User: A lone tyrosine is the only aromatic residue at this site on a FecR domain-containing protein from Candidatus Accumulibacter. How does a 69-residue minibinder sit around it?

Target: MFRTGMHNTIPVTVAKGVFCLFLLHTGTARAAEPGAPGAPIWGAQVKVSRGVVSIERDGQRYPGIVGARLKEKDVIQTGGNGSVGIMFNDNSTLSLGPDAEVLLQRYAYDSTTYMGAFDAYIKRGTVSVQAGNIAKQAPEAMRMVTPKAEVTGTAKNYVVSVGE

Starting binder: MPRRRRRAKLPPKVRRAIRRVLDLFDPRPPWFDPDEEVDVPYGDPDGVLIIPLDPDAAPWAVRWPDDDD

Predicted starting complex, target first:
């Protein structure tokens, strides 16, 4: 019974690059080994991008193109003709309209337990939110924060529009 | 708690932005038209508007951010 002796954390994982046949994850929005706090890990990916979209990370700006990865502390900005659709590891989505600015204040997700945190600060613009597994498991773990209000709960789909 | 319907005409820039975001991932719900007056349970037109796209949405909370108060 060699399948039982294989470690569920070593195969394909980031541990040492050891290539063992221990694949427990099904690929359900989990690409690598997200979850444990402390390491900078990717939590999201741009799936749709139109017009001017940029990502600010550590004082640097990058194009927000399809396939671009995102993690907590990233700032996503869209221009006047810009829009971007972002899918997170927990199957949450954010869709940003023109002239938007969103800071991913916190994002962590453990695909094994569905525990995590998703805090986004919407400084301006229009954002459509679709809840994923983080909010399904713990509604208050997903927070959309604005200058005047914060939204939590199990709402599946809503729009937040922040003016100036 | 009864759902209060607050109808408001959204500013044109906001309506265009809503159409843009709903055309990316989430097709616009058939009952929602951003060009009509909409139910706006929270917010004001000059600040923050929160528009649920599911009128039967589960309980959710809108809270002001905590600061030093």
């Amino acid at each position: 019974m060699f399948r039982t002796g294989m470690h569920n954390t070593i195969p394909v994982t980031v541990a040492k690059g050891v290539f063992c046949l221990f694949l427990l994850h099904t690929g359900t929005a989990r690409a690598a080994e997200p979850g444990a706090p402390g390491a900078p890990i990717w939590g999201a990916q741009v799936k749709v991008s139109r017009g001017v979209v940029s990502i600010e990370r550590d004082g640097q700006r990058y194009p927000g193109i399809v396939g671009a990865r995102l993690k907590e502390k990233d700032v996503i900005q869209t221009g006047g003709n810009g829009s971007v659709g972002i899918m997170f590891n927990d199957n949450s989505t954010l869709s940003l309209g023109p002239d938007a600015e969103v800071l991913l204040q916190r994002y962590a997700y453990d695909s094994t337990t569905y525990m995590g945190a998703f805090d986004a600060y919407i400084k301006r613009g229009t954002v459509s939110v679709q809840a994923g597994n983080i909010a399904k498991q713990a509604p208050e773990a997903m927070r959309m924060v604005t200058p005047k209000a914060e939204v939590t709960g199990t709402a599946k789909n809503y729009v937040v529009s922040v003016g100036e | 708690m009864p759902r209060r319907r607050r109808r408001a005409k959204l500013p044109p820039k906001v309506r265009r932005a809503i159409r843009r975001v709903l055309d990316l991932f989430d097709p616009r719900p058939p009952w929602f038209d951003p060009d009509e007056e909409v139910d706006v349970p929270y917010g004001d037109p000059d600040g923050v508007l929160i528009i649920p796209l599911d009128p039967d949405a589960a309980p959710w909370a809108v809270r002001w951010p905590d600061d030093d108060d």

Expert: That residue, the target's Tyr158, belongs to a strand that pairs with the binder's first strand. The binder's second strand runs along target residues 150 to 152, and its helix lies across the sheet near target Ser95. All structures and effects here are computed predictions of the interface, not measurements. Every mutation is in the binder, and each mutant is compared with the parent sequence, the best design so far.

User: Do Leu24Arg and Ile50Leu strengthen binding?

Expert: No, predicted binding gets weaker, and the mutant has no reliable placement on the target. In the parent, helix residue Leu24 rests on the target's Val48, Ser83, Val84 and Ser95, while strand residue Ile50 meets target Val151. Arginine may be too polar for that patch, but the two effects cannot be separated.

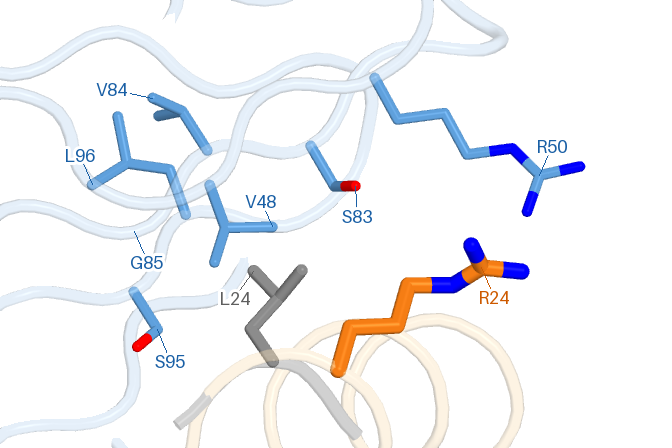
Leu24Arg near target Val48, Arg50 and Ser95, with the old side chain gray, the new one orange and target residues blue. These views use one predicted model apiece and draw its polar contacts as dashes; the text goes by what most predictions agree on, which may be fewer bonds.

User: Following Leu22Tyr and Leu24Arg, how does the binder compare with the parent sequence?

Expert: It is predicted to bind worse, again without a dependable pose. Leu22, in the helix, only grazes target Ser128 in the parent. Arg24 is common to both mutants, which casts suspicion on it, perhaps because its charge would lie near the target's Arg50.

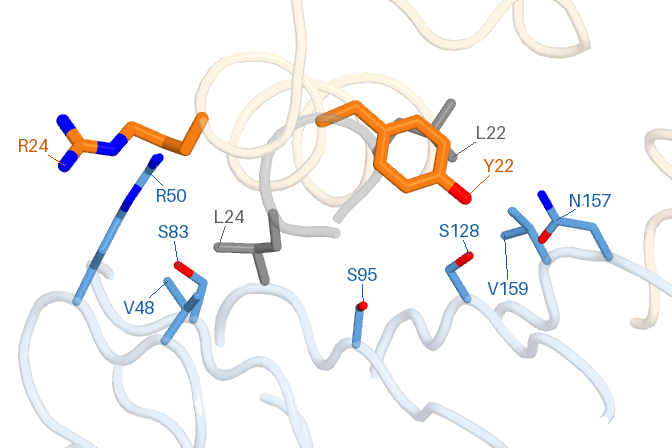
Leu24Arg and Leu22Tyr laid onto the earlier design's pose, with target Arg50, Ser95, Ser128 and Val159.

User: In the model, do Val21Phe and Leu53Ser tighten or loosen the complex?

Expert: They loosen it, and no convincing arrangement emerges. Val21 normally sits against the target's Ser95, Leu96 and Ser128, where a ring may not fit. Loop residue Leu53 covers target Asn157, Tyr158 and Val159, and serine offers little nonpolar surface in its place. Either could be responsible.

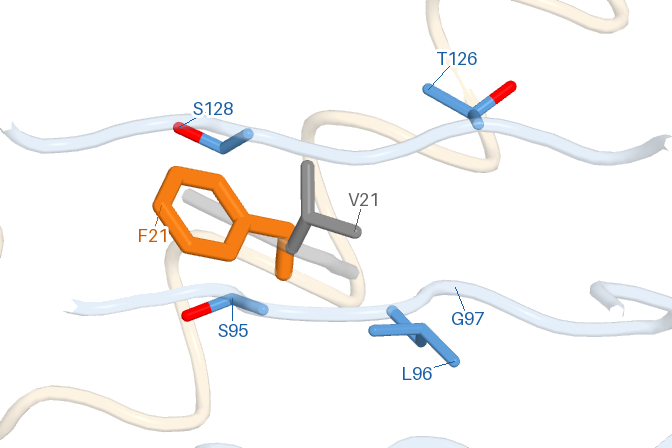
Val21Phe beside target Ser95, Leu96 and Ser128.

User: Do Val48Ile and Ala58Phe cost us anything in binding?

Expert: No, predicted binding holds. On the binder's first strand, Ile48 meets the same target residues as valine: Thr146, Lys148 and Val162. Phe58 only skims target Ala155 from its loop, and the binder's Trp60 loses contact with that alanine. The added bulk finds no new partner.

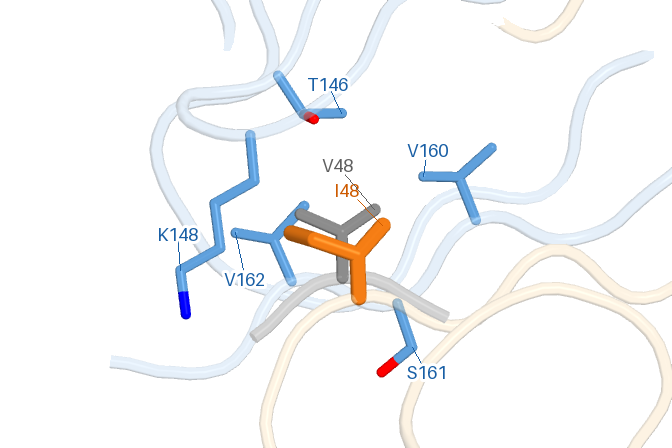
Val48Ile among target Thr146, Lys148 and Val162.

User: Determine whether binding rises after Ile18His and Arg63His.

Expert: No, it falls in the prediction, which cannot place the binder with confidence. The parent's Ile18 leans from the helix onto target Val159, while Arg63 pairs with target Glu150 through its backbone. Histidine could keep a backbone bond, so a polar ring at the hydrophobic contact of position 18 seems the likelier problem.

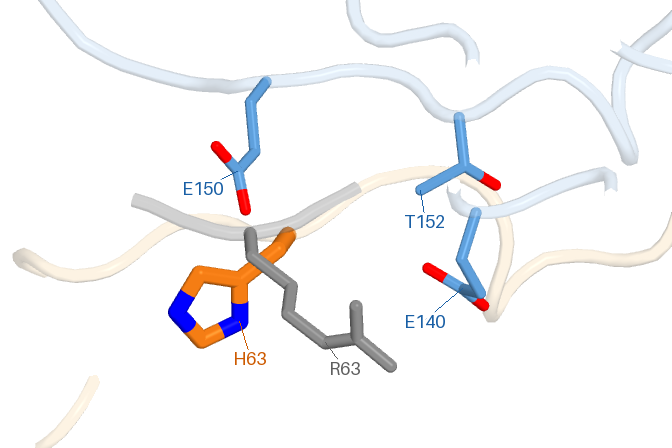
Arg63His near target Glu140, Glu150 and Thr152.

User: Do Leu22His and Gly47His strengthen binding?

Expert: No, predicted binding stays about the same. His22 brushes the target's Ser128 and Val159. In the loop, His47 keeps glycine's backbone bond to target Gly163 and adds contact with Lys148. The binder's Arg20 gains a hydrogen bond to target Ser83, but Leu53 slips off Tyr158, so gains and losses may cancel.

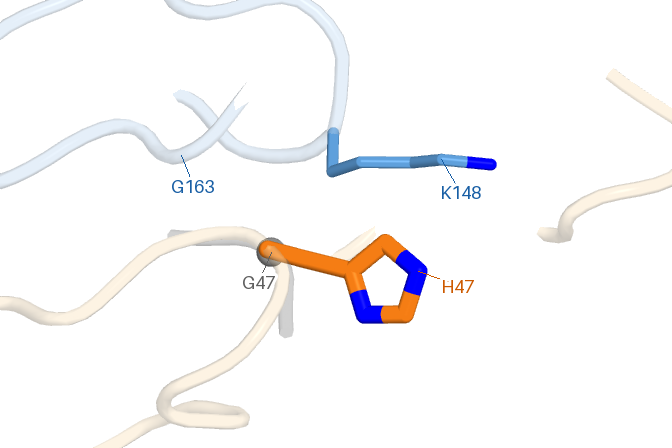
Gly47His beside target Lys148 and Gly163.

User: How does the mutant with Pro52Phe and Ala61Tyr compare with the parent?

Expert: It is expected to bind comparably. Phe52 settles against the target's Ala155 and Tyr158, improving on proline's faint contact. Tyr61 reaches target Thr154 and Ala155 but gives up alanine's backbone bond to Thr152. Binder Arg63 gains a salt bridge to target Glu150, while Leu53, Trp60 and Pro65 lose some packing. The rings seem to trade contacts more than add them.

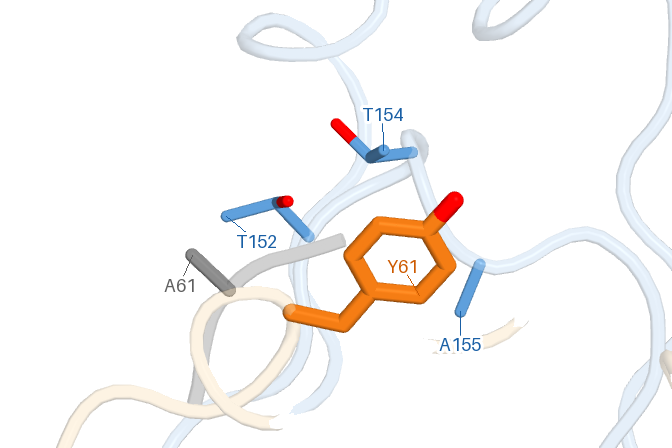
Ala61Tyr with target Thr152, Thr154 and Ala155.

User: Do Leu24Phe and Ala58Gly tighten or loosen the modelled complex?

Expert: Neither; it is essentially unchanged. Phe24 retains leucine's partners and extends to the target's Arg50 and Gly85, so this patch apparently has room for a larger nonpolar group. Gly58, like alanine, remains peripheral near target Thr154. The salt bridge from Arg63 to target Glu150 reappears without a net gain.

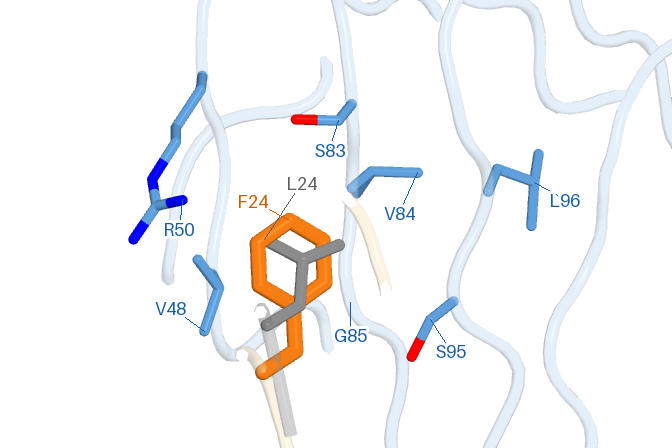
Leu24Phe over target Val48, Arg50, Ser83, Val84, Gly85 and Ser95.

User: Is any binding lost with Asp44Phe and Ala61Arg?

Expert: No, modelled binding holds. Asp44 hardly reaches target Lys148 from its loop, and phenylalanine finds no lasting partner. Arg61 preserves the backbone bond to target Thr152 and forms a salt bridge with Glu140. Binder Asp54 engages target Asn157, while binder Val48 leaves target Val162. A new charge pair need not improve the whole interface.

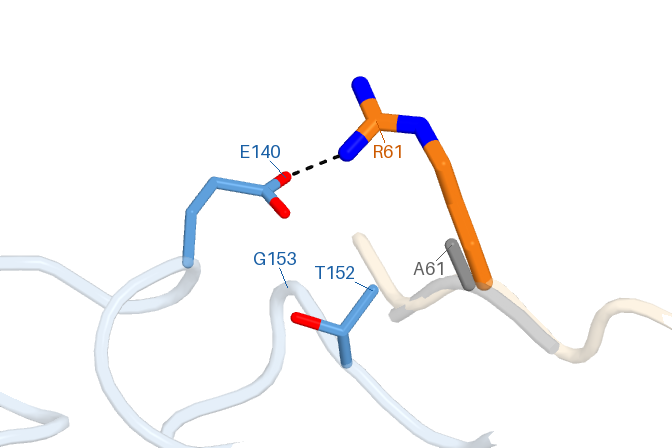
Ala61Arg with target Glu140 and Thr152.

User: Determine whether binding rises after Leu49Met and Leu53Phe.

Expert: No, it stays flat in the model. Met49 maintains the backbone bond to target Ser161. Phe53 keeps its own to target Asn157 and still covers Asn157 and Val159, though no longer Tyr158. Arg63 again forms its salt bridge. Both positions seem to accept another sizeable hydrophobic residue.

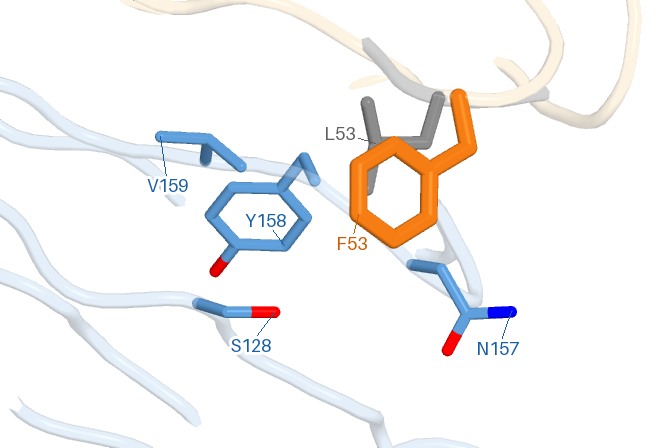
Leu53Phe beside target Asn157, Tyr158 and Val159.

User: Do Gly47Thr and Ala61Thr strengthen binding?

Expert: No, computed binding is about the same. The threonines keep the backbone bonds to the target's Gly163 and Thr152, and Thr61 also nestles against the latter. Binder Asp54 and Arg63 pick up polar contacts with target Asn157 and Glu150. These positions work mainly through the backbone, which may explain their tolerance.

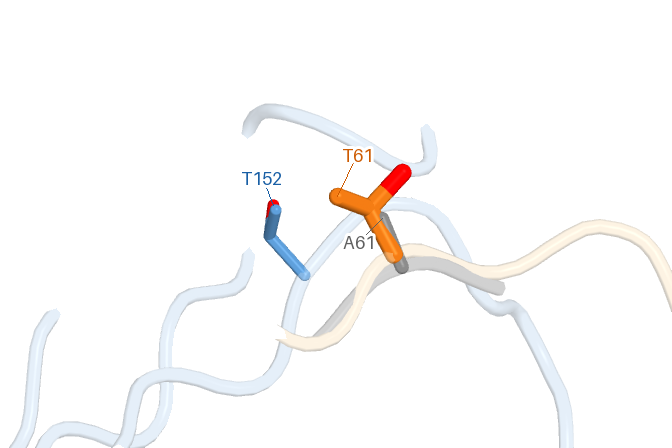
Ala61Thr next to target Thr152.

User: Following Ala61Glu and Arg63Asn, how does the binder compare?

Expert: It is predicted to bind comparably. Glu61 loses the backbone bond to target Thr152 and only grazes that residue and Glu150. Asn63 still pairs with the backbone of Glu150, so arginine is dispensable there. The contacts do not explain why the lost bond costs so little.

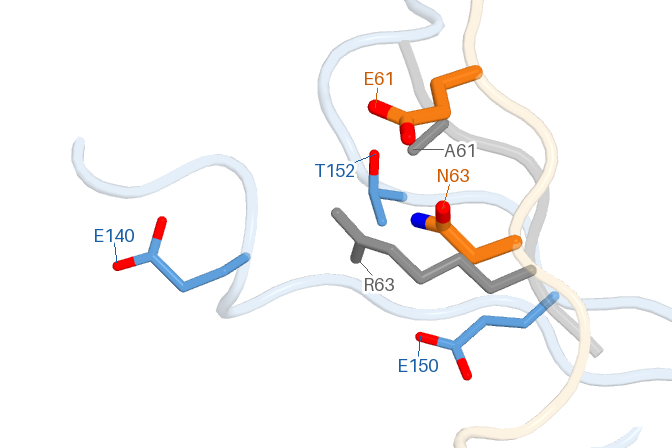
Arg63Asn and Ala61Glu facing target Glu140, Glu150 and Thr152.

User: In the model, do Trp60Leu and Ala61Arg tighten or loosen the complex?

Expert: They tighten it, and this mutant becomes the parent sequence. On the second strand, Leu60 keeps tryptophan's contacts with the target's Val151 and Ala155 and adds Tyr158, while binder Ile50 now reaches target Val160. Arg61 holds the backbone bond to Thr152, this time with no salt bridge. Since Ala61Arg brings no gain alongside Asp44Phe, a better fit of leucine is the likelier cause, though it is not tested alone.

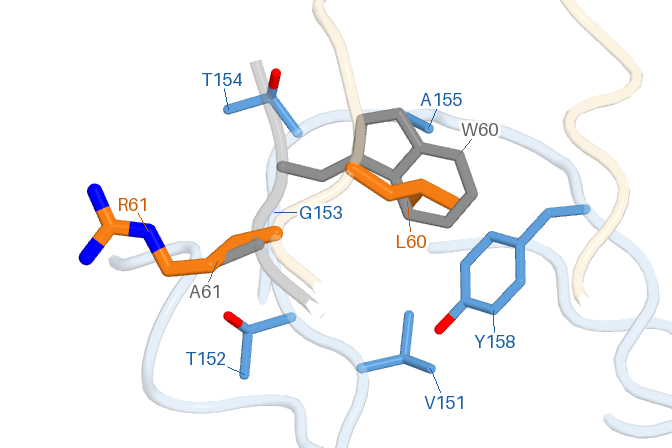
Trp60Leu and Ala61Arg with target Val151, Thr152, Ala155 and Tyr158.

User: Do Pro27Thr and Val48Thr cost us anything?

Expert: No, predicted binding gains by a large margin, and both are carried forward. Pro27, in the loop after the helix, has no consistent partner, whereas Thr27 lies against target Gln130 and hydrogen-bonds through its backbone to Asn157. Thr48 touches the target's Thr146 and Lys148 more lightly than valine does and leaves Val162. Binder Leu22 gains target Val159 as Leu53 releases it and Tyr158. Replacing proline frees a backbone NH and may anchor the loop, but the credit belongs to the pair.

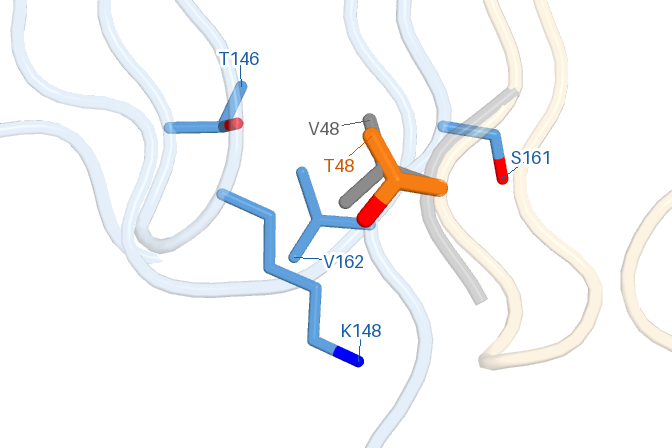
Val48Thr near target Thr146, Lys148, Ser161 and Val162.

User: Determine whether binding rises after Phe25Val and Leu60Tyr.

Expert: No, it falls sharply in the prediction. Just past the helix, Phe25 spans the target's Lys47, Gly85, Ile86 and Thr93; valine makes only glancing contacts, probably being too short. Tyr60 keeps target Tyr158 and bonds to the backbone of Asn157, but abandons Val151 and Ala155. Binder Thr27 also loses its bond to Asn157. Both mutations sacrifice packing, so neither takes sole blame.

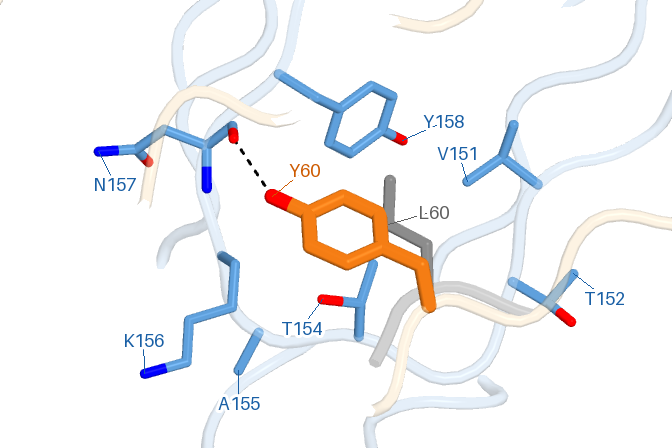
Leu60Tyr among target Val151, Ala155, Asn157 and Tyr158.

User: Do Pro59Gly and Pro65Leu strengthen binding?

Expert: Yes, predicted binding strengthens, and both enter the parent sequence. These prolines flank the second strand and contribute little contact in the parent. Gly59 forms backbone bonds with the target's Thr154 and Ala155. Leu65 forms one with target Lys148 and fits against Lys148 and Ala149, while Arg63 closes onto Glu150. Proline cannot donate a backbone hydrogen bond, so its removal plausibly extends the pairing at both ends.

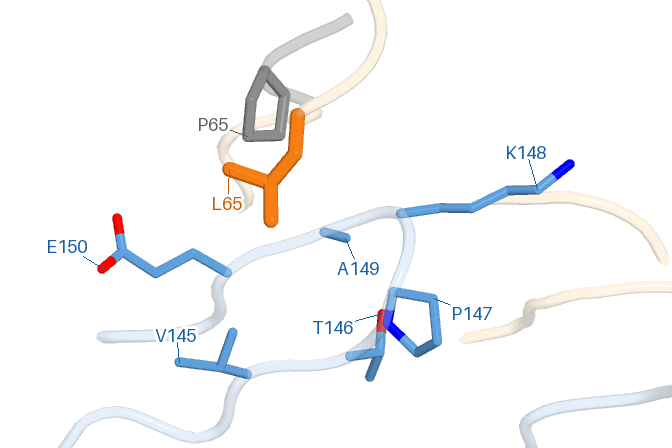
Pro65Leu along target Lys148, Ala149 and Glu150.

User: Following Leu24Phe and Leu49Asn, how does the binder compare?

Expert: It is predicted to bind far worse. Phe24 again spreads across its patch, adding the target's Val48 and Gly85. Asn49 keeps the backbone bond to target Ser161 but loses leucine's side-chain contact with it. Binder Val21 and Leu22 lose target Thr126 and Val159, despite new contacts from Lys13, Arg20 and Phe25. Phe24 is tolerated in the starting design, so suspicion falls on Asn49, a polar residue poorly suited to strands, although the parent has changed since then.

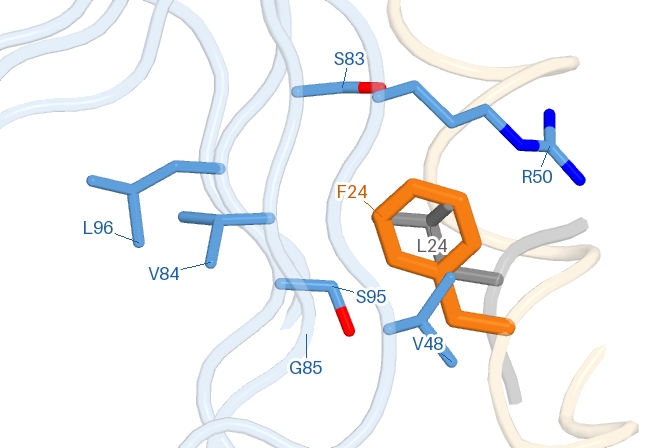
Leu24Phe against target Val48, Arg50, Ser83, Gly85 and Ser95.

User: Do Val14Pro and Ile50Glu tighten or loosen the modelled complex?

Expert: They loosen it greatly. Ile50 sits against the target's Val151 and Val160, whereas Glu50 only skims Val159 and Val160, probably because a charge is unwelcome among valines. Pro14 brushes target Ser161 just as valine does, but could disturb the helix. Binder Thr48 gains a hydrogen bond to target Thr146, which evidently does not compensate.

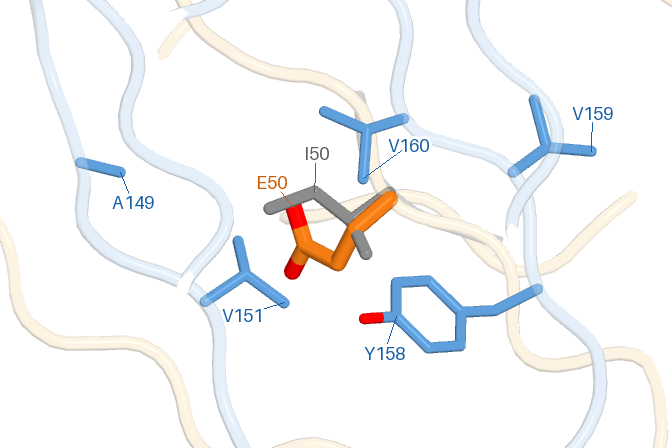
Ile50Glu beside target Val151, Val159 and Val160.

User: Which design comes out best overall?

Expert: The one carrying Pro27Thr, Val48Thr, Pro59Gly, Trp60Leu, Ala61Arg and Pro65Leu. It is predicted to bind far better than the starting design, with a confidently modelled interface.

Final binder: MPRRRRRAKLPPKVRRAIRRVLDLFDTRPPWFDPDEEVDVPYGDPDGTLIIPLDPDAAGLRVRWLDDDD

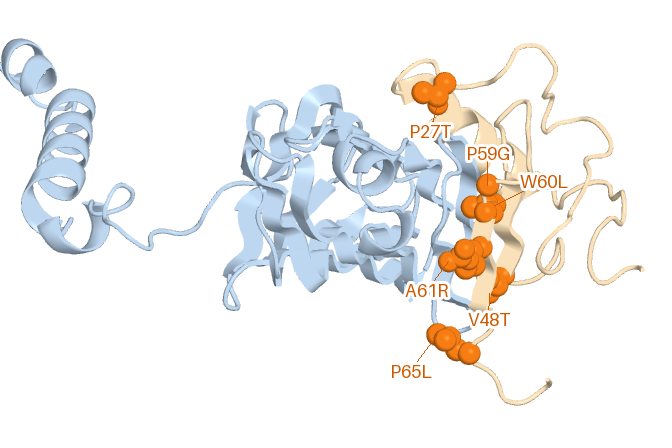
The whole final complex, with the target pale blue, the binder pale orange and side chains that differ from the start as orange spheres.

User: What does this target want from a binder?

Expert: The predictions favor backbone pairing along both target strands. Binder positions 47, 49, 51 and 53 pair with target residues 163 to 157, and positions 59, 61, 63 and 65 with residues 155 to 148. They also favor replacing the prolines at 27, 59 and 65, here with threonine, glycine and leucine, all of which make new backbone bonds.

Nonpolar side chains appear to carry the rest: Ile50 against target Val151 and Val160, Leu60 against target Ala155 and Tyr158, and leucine or methionine at 49. In and just after the helix, the preferred set is Ile18, a compact Val21, Leu24 and a large Phe25. Positions 47, 58 and 61 accept varied residues, and added salt bridges or aromatic bulk bring no dependable gain.

Since the mutations come in pairs, the cautions are inferences. The predictions argue against charge at 24 or 50, polar residues at 18, 49 or 53, a ring at 21, a small residue at 25, tyrosine at 60 and proline within the helix.